# A minibinder against a rubrerythrin diiron-binding domain-containing protein

The target was a rubrerythrin diiron-binding domain-containing protein. Its binding site was a patch of helices and adjoining loops, which a 70-residue minibinder met mainly through its second and third helices.

Target sequence: MQWASAHMIGYRIFANYWRPKLMYMVYPYWFRSQFVPIWATSTPDALELMRNSVQGERNDELFYDQLIQLAPNPEQAEVITSIRNDERGHNQMFRQMYRELTGHEVTGVSNEAPEQVTSYTAGLQKAFQGELSAVEKYRKIWFGLPYGVYKDTLYGIILDEQKHASKYNNLLLLNLAAYR

Starting binder: MLYDTSKMSDEELIELLETLPIDDPNYVRAYFELRERSKDPNNPAAGLPAPDSPFYQRLKAKQAAERARR

Modelled complex:
């Protein structure tokens, strides 16, 4: 992925901004960079990202197990459990698609927790941000996949990550209400 | 229709990368076969050339050009 690391940001006319969306007009034309648009993701690059996402889904599963133990009541624990179970399913879906498309299994996935949760509220905030980041990463993968079952499967995964972000945001709100 | 890329030489696999469209299933299989061969510590010359090589740069340029035509 380092080859495609075009961190320079440059002028680019986007189709939807070309139809006067103000947000894109605030970017200066002198912004140095060429950037790789999300729709230009190649199939090989998408599959490399998918391989990395198997570890990411496992890391999320392990992190969420810690949140479940810290949840203040069974209702919140059950919400996080549903999210964790979805991550386990996503892991298996990524492994299956990778195998089918490349002919190779994903290997080398660590089962060590990526970090230790220090507080429930801080952990919810981190989970929320992680789910939003996953949406962006998986949209890149989506553009590189073949039409049909692979794009359809990934589309469902993207919707799940958005659902999870909404659930974590709601859990944060419930904890603020508890501090009234 | 799918080649058995596990039995092809690195040179044959590289030819597939140079001649096939990037979405072709045999292109994808050849790419990942070469990538897996690159991981072999007993044969450091196997697999994909280094990311800074002219071949690797042409490969990435081909991928970008084919995406831009869509």
């Amino acid at each position: 992925m380092q080859w495609a690391s075009a961190h320079m940001i440059g002028y680019r006319i986007f189709a939807n901004y070309w139809r006067p969306k103000l947000m894109y007009m605030v970017y200066p034309y002198w912004f140095r960079s060429q950037f790789v648009p999300i729709w230009a993701t190649s199939t090989p690059d998408a599959l490399e990202l998918m391989r990395n996402s198997v570890q990411g889904e496992r890391n999320d599963e392990l992190f969420y197990d810690q949140l479940i133990q810290l949840a203040p009541n069974p209702e919140q624990a059950e919400v996080i459990t549903s999210i964790r179970n979805d991550e386990r399913g996503h892991n298996q879906m990524f492994r299956q698609m990778y195998r089918e498309l490349t002919g190779h299994e994903v290997t080398g996935v660590s089962n060590e927790a990526p970090e230790q949760v220090t507080s429930y509220t801080a952990g919810l905030q981190k989970a929320f941000q992680g789910e939003l980041s996953a949406v962006e990463k998986y949209r890149k993968i989506w553009f590189g996949l073949p039409y049909g079952v692979y794009k359809d499967t990934l589309y469902g995964i993207i919707l799940d990550e958005q659902k999870h972000a909404s659930k974590y945001n709601n859990l944060l709100l419930l904890n603020l209400a508890a501090y009234r | 229709m799918l080649y058995d890329t596990s039995k092809m030489s690195d040179e044959e696999l590289i030819e597939l990368l140079e001649t096939l469209p990037i979405d072709d299933p045999n292109y994808v299989r050849a790419y990942f076969e070469l990538r897996e061969r690159s991981k072999d510590p007993n044969n450091p010359a196997a697999g994909l050339p280094a990311p800074d090589s002219p071949f690797y740069q042409r490969l990435k340029a081909k991928q970008a050009a084919e995406r831009a035509r869509r």

All structures and effects on binding were computed from a model's assessment of the interface, and none was measured. Each trial was compared with the working design, the best variant up to that point.

## Helix 2 and the target's E100–H104 stretch

With E33→M, the binder was predicted to grip the target worse. Binder E33, on helix 2, had formed a hydrogen bond with target H104, whereas the variant could not be placed reliably. Methionine is a poor hydrogen-bond partner, which may explain the loss. The starting binder remained the working design.

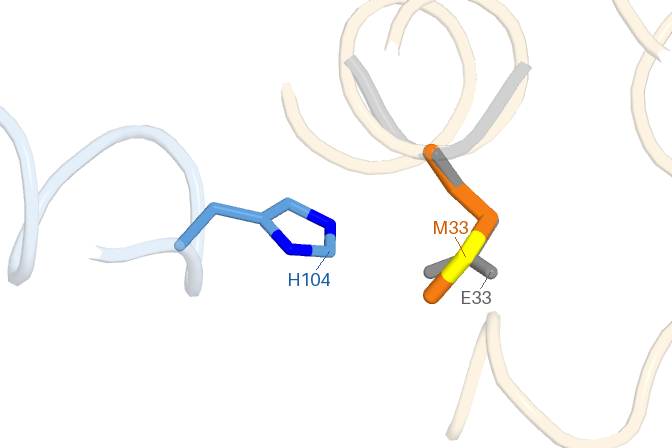
E33→M near target H104, overlaid on the earlier pose, with the old side chain gray, the new one orange and the target residue blue. The close-ups each come from a single predicted structure, whose polar contacts are dashed; the text follows the consensus of the predictions, so the two can differ.

According to the prediction, the R29→Q variant bound about as well as the working design. Binder R29 had hydrogen-bonded to the backbone of target E100. In a shifted pose, glutamine reached the backbone of target L101 instead and still lay against T102. One polar side chain apparently stood in for another, and R29 was retained.

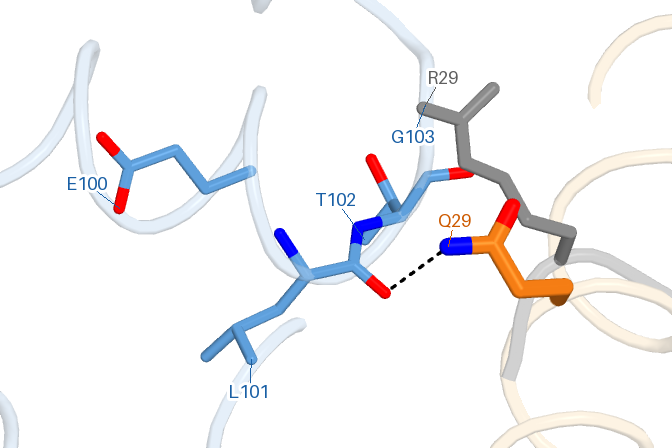
R29→Q with target E100, L101, T102 and G103.

## The contact faces of helices 2 and 3

Against the working design, K60→F/R67→Y likely tied on predicted binding. On helix 3, binder K60 gave up its salt bridge with target D45, and phenylalanine only grazed target F35. Binder R67 had rested on target A40, T41 and S42 and hydrogen-bonded to the backbones of T41 and F143; tyrosine lay against target V36 and A40. The binder took a different pose, in which new packing may have offset lost polar contacts. Neither mutation was kept.

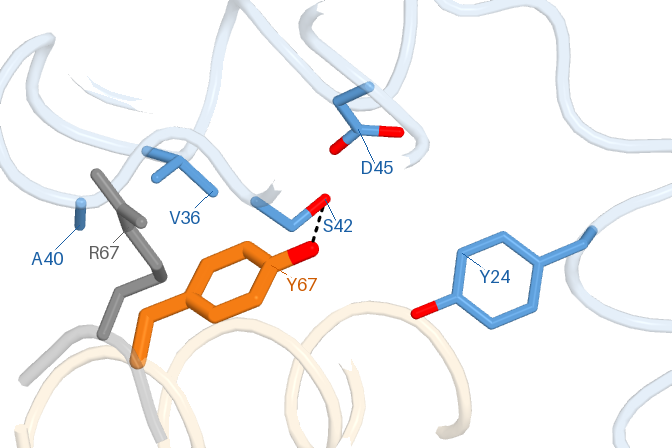
R67→Y with target Y24, V36, A40, S42 and D45, the old binder overlaid on the new pose.

When E36→R was assessed, the modelled binder fell far short of the working design. Binder E36, on helix 2, had rested against target H104, and no dependable pose emerged with arginine. Either the added length or the reversed charge could have been responsible.

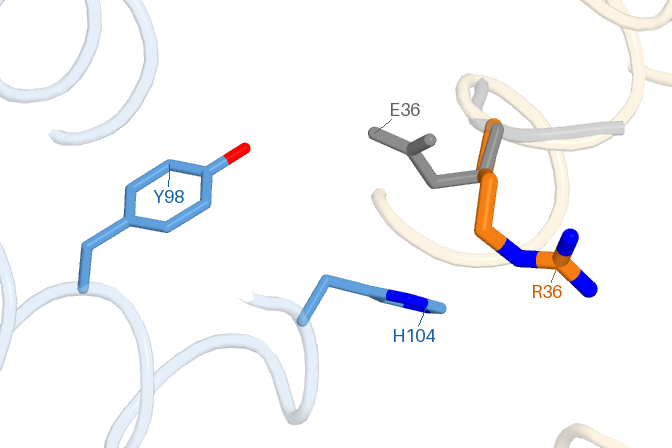
E36→R with target Y98 and H104, overlaid on the earlier pose.

With K60→D, the binder was expected to grip far worse. The lysine had paired with target D45, and the variant's placement was uncertain. Because the earlier phenylalanine variant had lost that bridge without a net penalty, repulsion between two aspartates was a plausible cause.

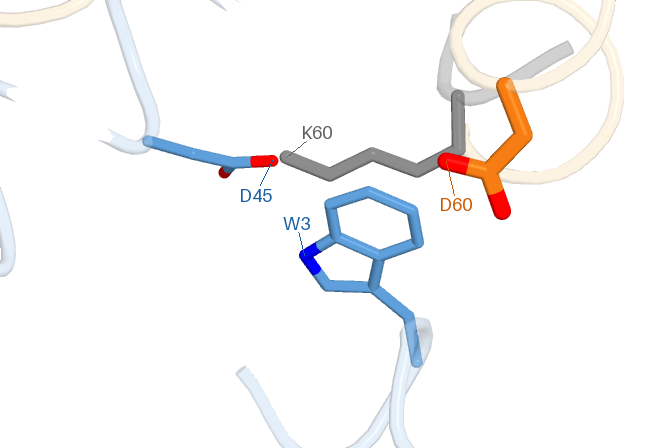
K60→D with target W3 and D45, overlaid on the earlier pose.

According to the prediction, the E36→Y variant bound far worse than the working design. An aromatic ring replaced the glutamate beside target H104, and no trustworthy pose was found. Tyrosine and arginine both add bulk and remove a negative charge, so either property might have mattered.

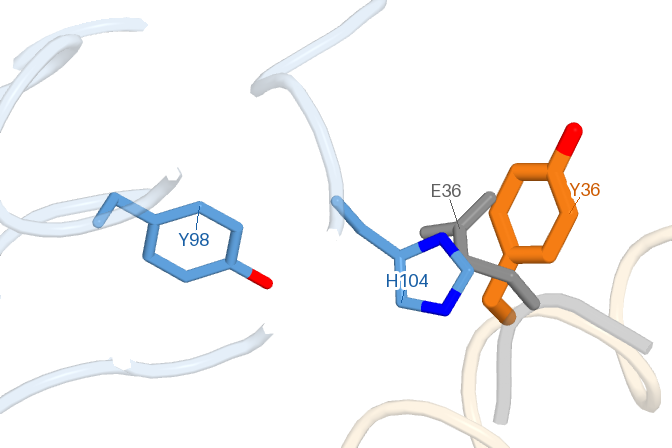
E36→Y with target Y98 and H104.

Against the working design, F32→L/E33→I likely lost heavily on computed binding. Binder F32 had nestled among target P44, L47, E48, Y98 and T102, while E33 bonded to target H104. Leucine offers less surface and isoleucine has no polar side-chain group, but the variant could not be placed with confidence, and the cost could not be divided between them.

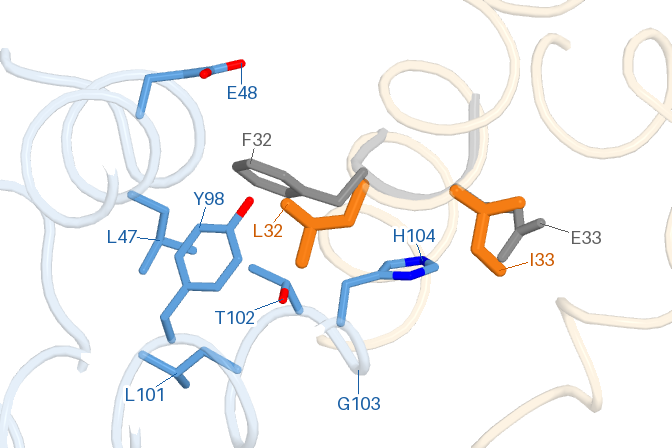
F32→L/E33→I with target L47, E48, Y98, L101, T102, G103 and H104, overlaid on the earlier pose.

On assessment of Y31→V, the binder was predicted to underperform the working design. The ring of binder Y31 had covered target P44, a commonly favorable pairing of aromatic and proline rings. The variant's pose was unresolved, but valine has less reach and is poorly suited to a helix, and either might have hurt.

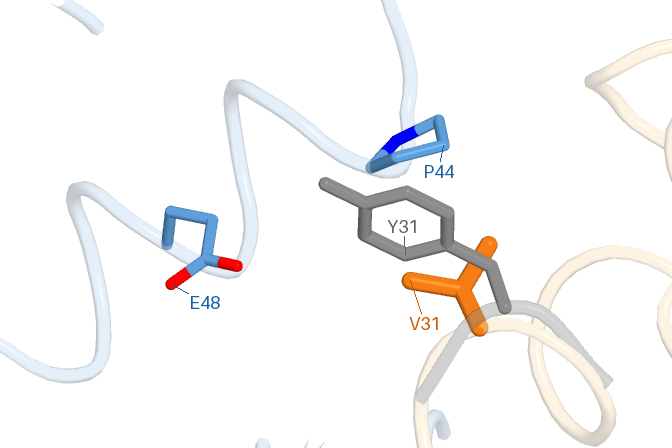
Y31→V with target P44 and E48, overlaid on the earlier pose.

With Q63→F, the binder's modelled grip weakened. Binder Q63, on helix 3, had touched and hydrogen-bonded to target S42, and the variant had no reliable placement. A rigid nonpolar ring probably made a poorer neighbor for that small polar residue.

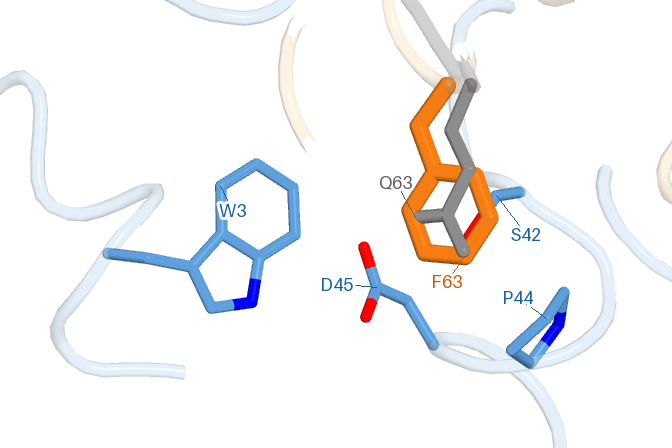
Q63→F with target W3, S42, P44 and D45, overlaid on the earlier pose.

The prediction had the E33→K variant binding far worse than the working design. Glutamate could accept a hydrogen bond from target H104, whereas charged lysine can only donate. No convincing pose emerged, but charge reversal may explain why lysine cost more than methionine. The working design was still the starting binder.

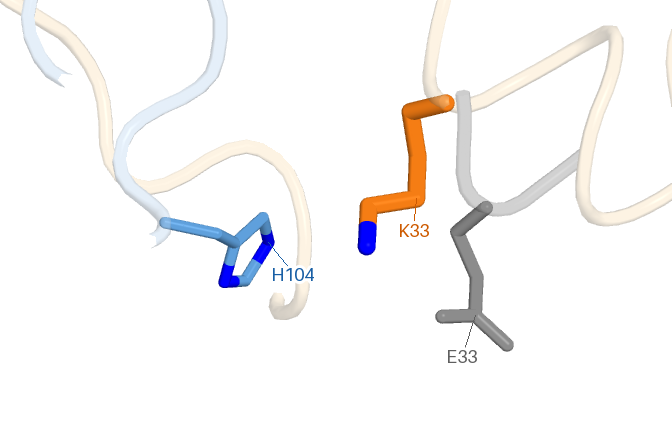
E33→K with target H104.

## Helix 3 and the loop before helix 2

Against the working design, Y56→M likely won on predicted binding by a wide margin, and it was carried forward. Neither side chain at this helix 3 position touched the target steadily, so direct contacts did not explain the gain. The pose shifted: binder D23 gained a hydrogen bond to the backbone of target T43, binder V28 met target P44, and binder R67 formed a salt bridge with target D45. Binder Y31 and K60 lost their respective contacts with P44 and D45.

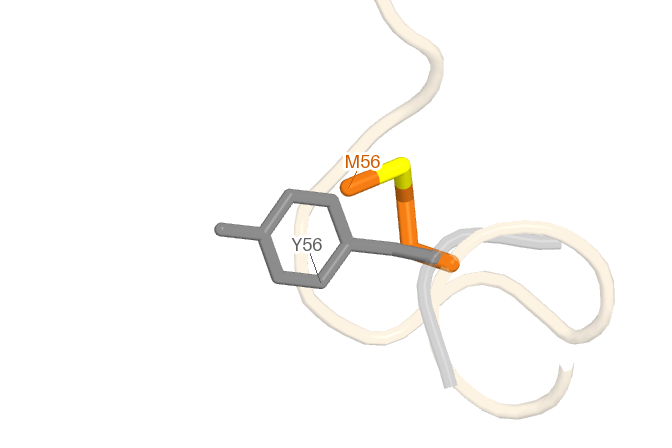
Y56→M, the old binder overlaid on the new pose, with no target residue near enough to draw.

When I22→S/R67→A was assessed, the modelled binder far outperformed the working design, and both mutations were kept. In the binder's loop, I22 had leaned on target S42, while serine only brushed T43 and P44. Binder R67 had contacted target V36 and D45, while alanine sat against T41 and S42.

The pose shifted again. Binder Y31 regained target P44, binder K60 regained target D45, and binder R35 settled against target E48. Meanwhile binder D23 lost its hydrogen bonds to target T43, and binder Y27 left target P44. Smaller side chains may have let the helices seat better, although neither mutation could be credited alone.

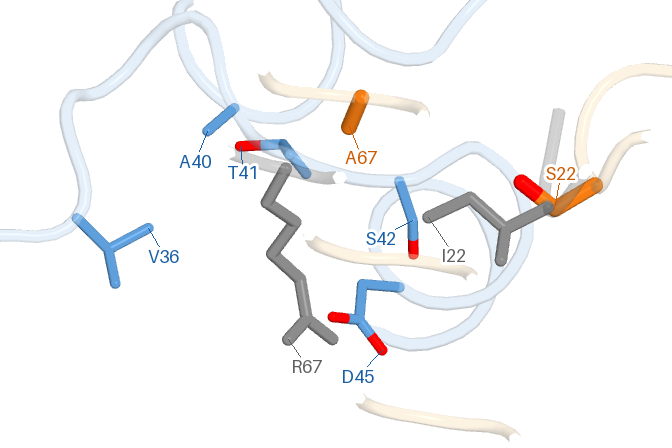
I22→S/R67→A with target V36, A40, T41, S42 and D45.

With M56→Y, the binder was predicted to grip about the same. Again, neither residue made a lasting target contact. Methionine stayed, but its earlier advantage apparently depended on the sequence or pose that preceded S22 and A67.

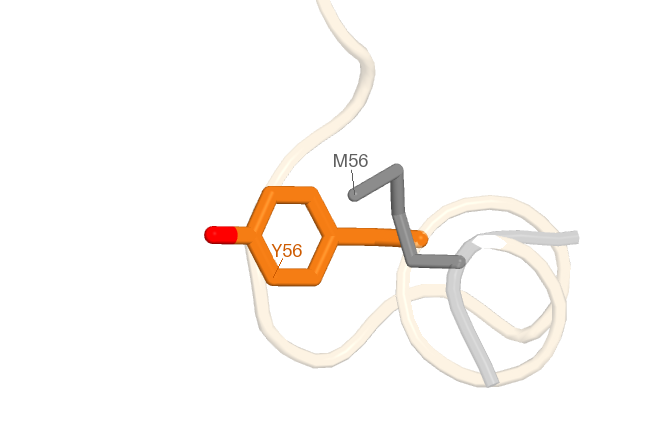
M56→Y, with no target residue near enough to draw.

## Along the face of helix 2

According to the prediction, the R35→E variant bound better than the working design, which it replaced. Binder R35 had formed a salt bridge with target E48 while lying near the positive target R51. Glutamate reversed the arrangement, bridging to R51 while lying near E48. Since binder K39 also sat near R51, an acid may have better balanced the local charge.

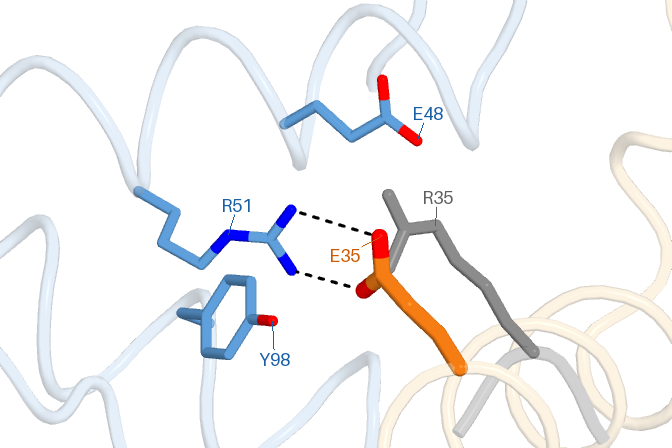
R35→E with target E48, R51 and Y98.

Against the working design, E35→D likely tied on computed binding. The shorter aspartate kept the bridge to target R51 and no longer came close to target E48. The shared bridge seemed to matter more than side-chain length, and E35 was retained.

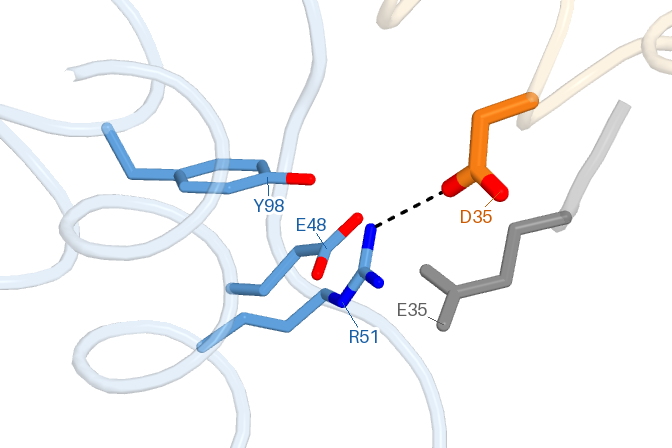
E35→D with target E48, R51 and Y98.

On assessment of V28→H, the binder was predicted to fall far below the working design. Binder V28 had rested on target T43. Histidine also reached target L47 and L101 and hydrogen-bonded to the L101 backbone. These added contacts did not explain the loss, though fitting a larger polar ring there may have been costly.

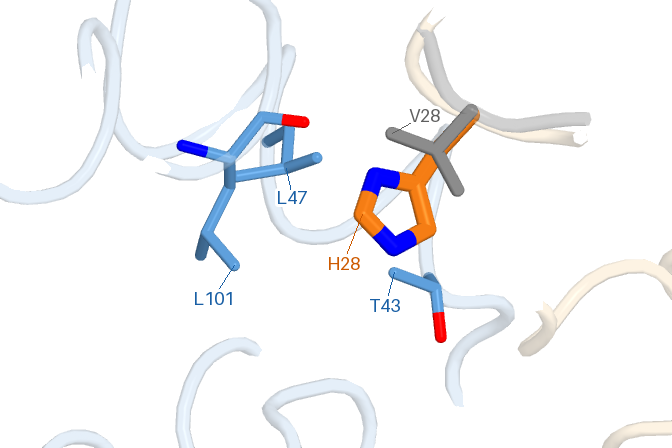
V28→H with target T43, L47 and L101.

With E33→N, the binder was expected to grip worse. The shorter, neutral asparagine scarcely reached target H104, to which glutamate had hydrogen-bonded. A new hydrogen bond from binder R70 to the backbone of target F143 apparently did not compensate, and E33 stayed.

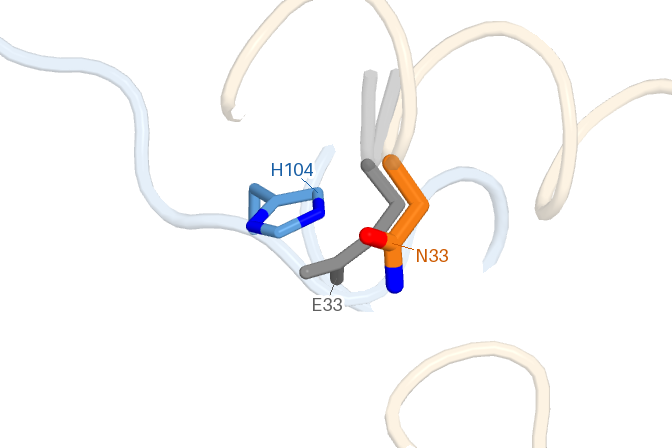
E33→N with target H104.

## The interface as a whole

The best design carried I22→S/R35→E/Y56→M/R67→A. It had a confidently modelled interface and was predicted to bind far better than the starting binder.

Final binder: MLYDTSKMSDEELIELLETLPSDDPNYVRAYFELEERSKDPNNPAAGLPAPDSPFMQRLKAKQAAEAARR

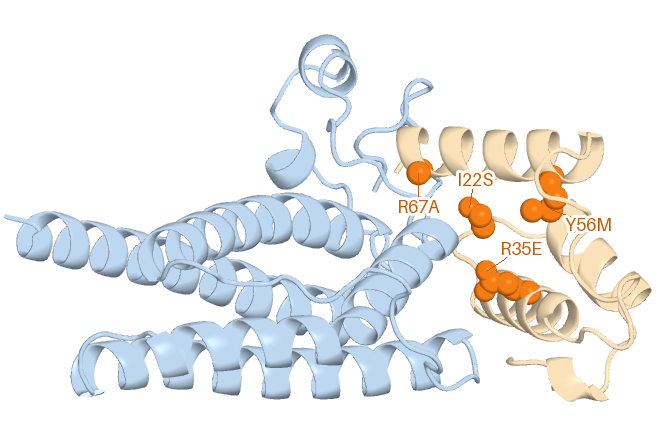
The final complex, with the target pale blue, the binder pale orange and side chains that differ from the start as orange spheres.

On binder helix 2, the predictions favored compact V28 against target T43, aromatic Y31 over target P44, and an acid at position 35 facing target R51. Binder F32 made the broadest contact, although it was never changed alone. Beside target H104, glutamates at binder positions 33 and 36 outperformed every replacement tried.

Elsewhere on the binder, the predictions favored K60 opposite target D45, polar Q63, and the small residues S22 and A67 as a pair, with which either methionine or tyrosine served at position 56. They disfavored histidine at 28, valine at 31, neutral or positive replacements at 33 and 36, aspartate at 60 and phenylalanine at 63.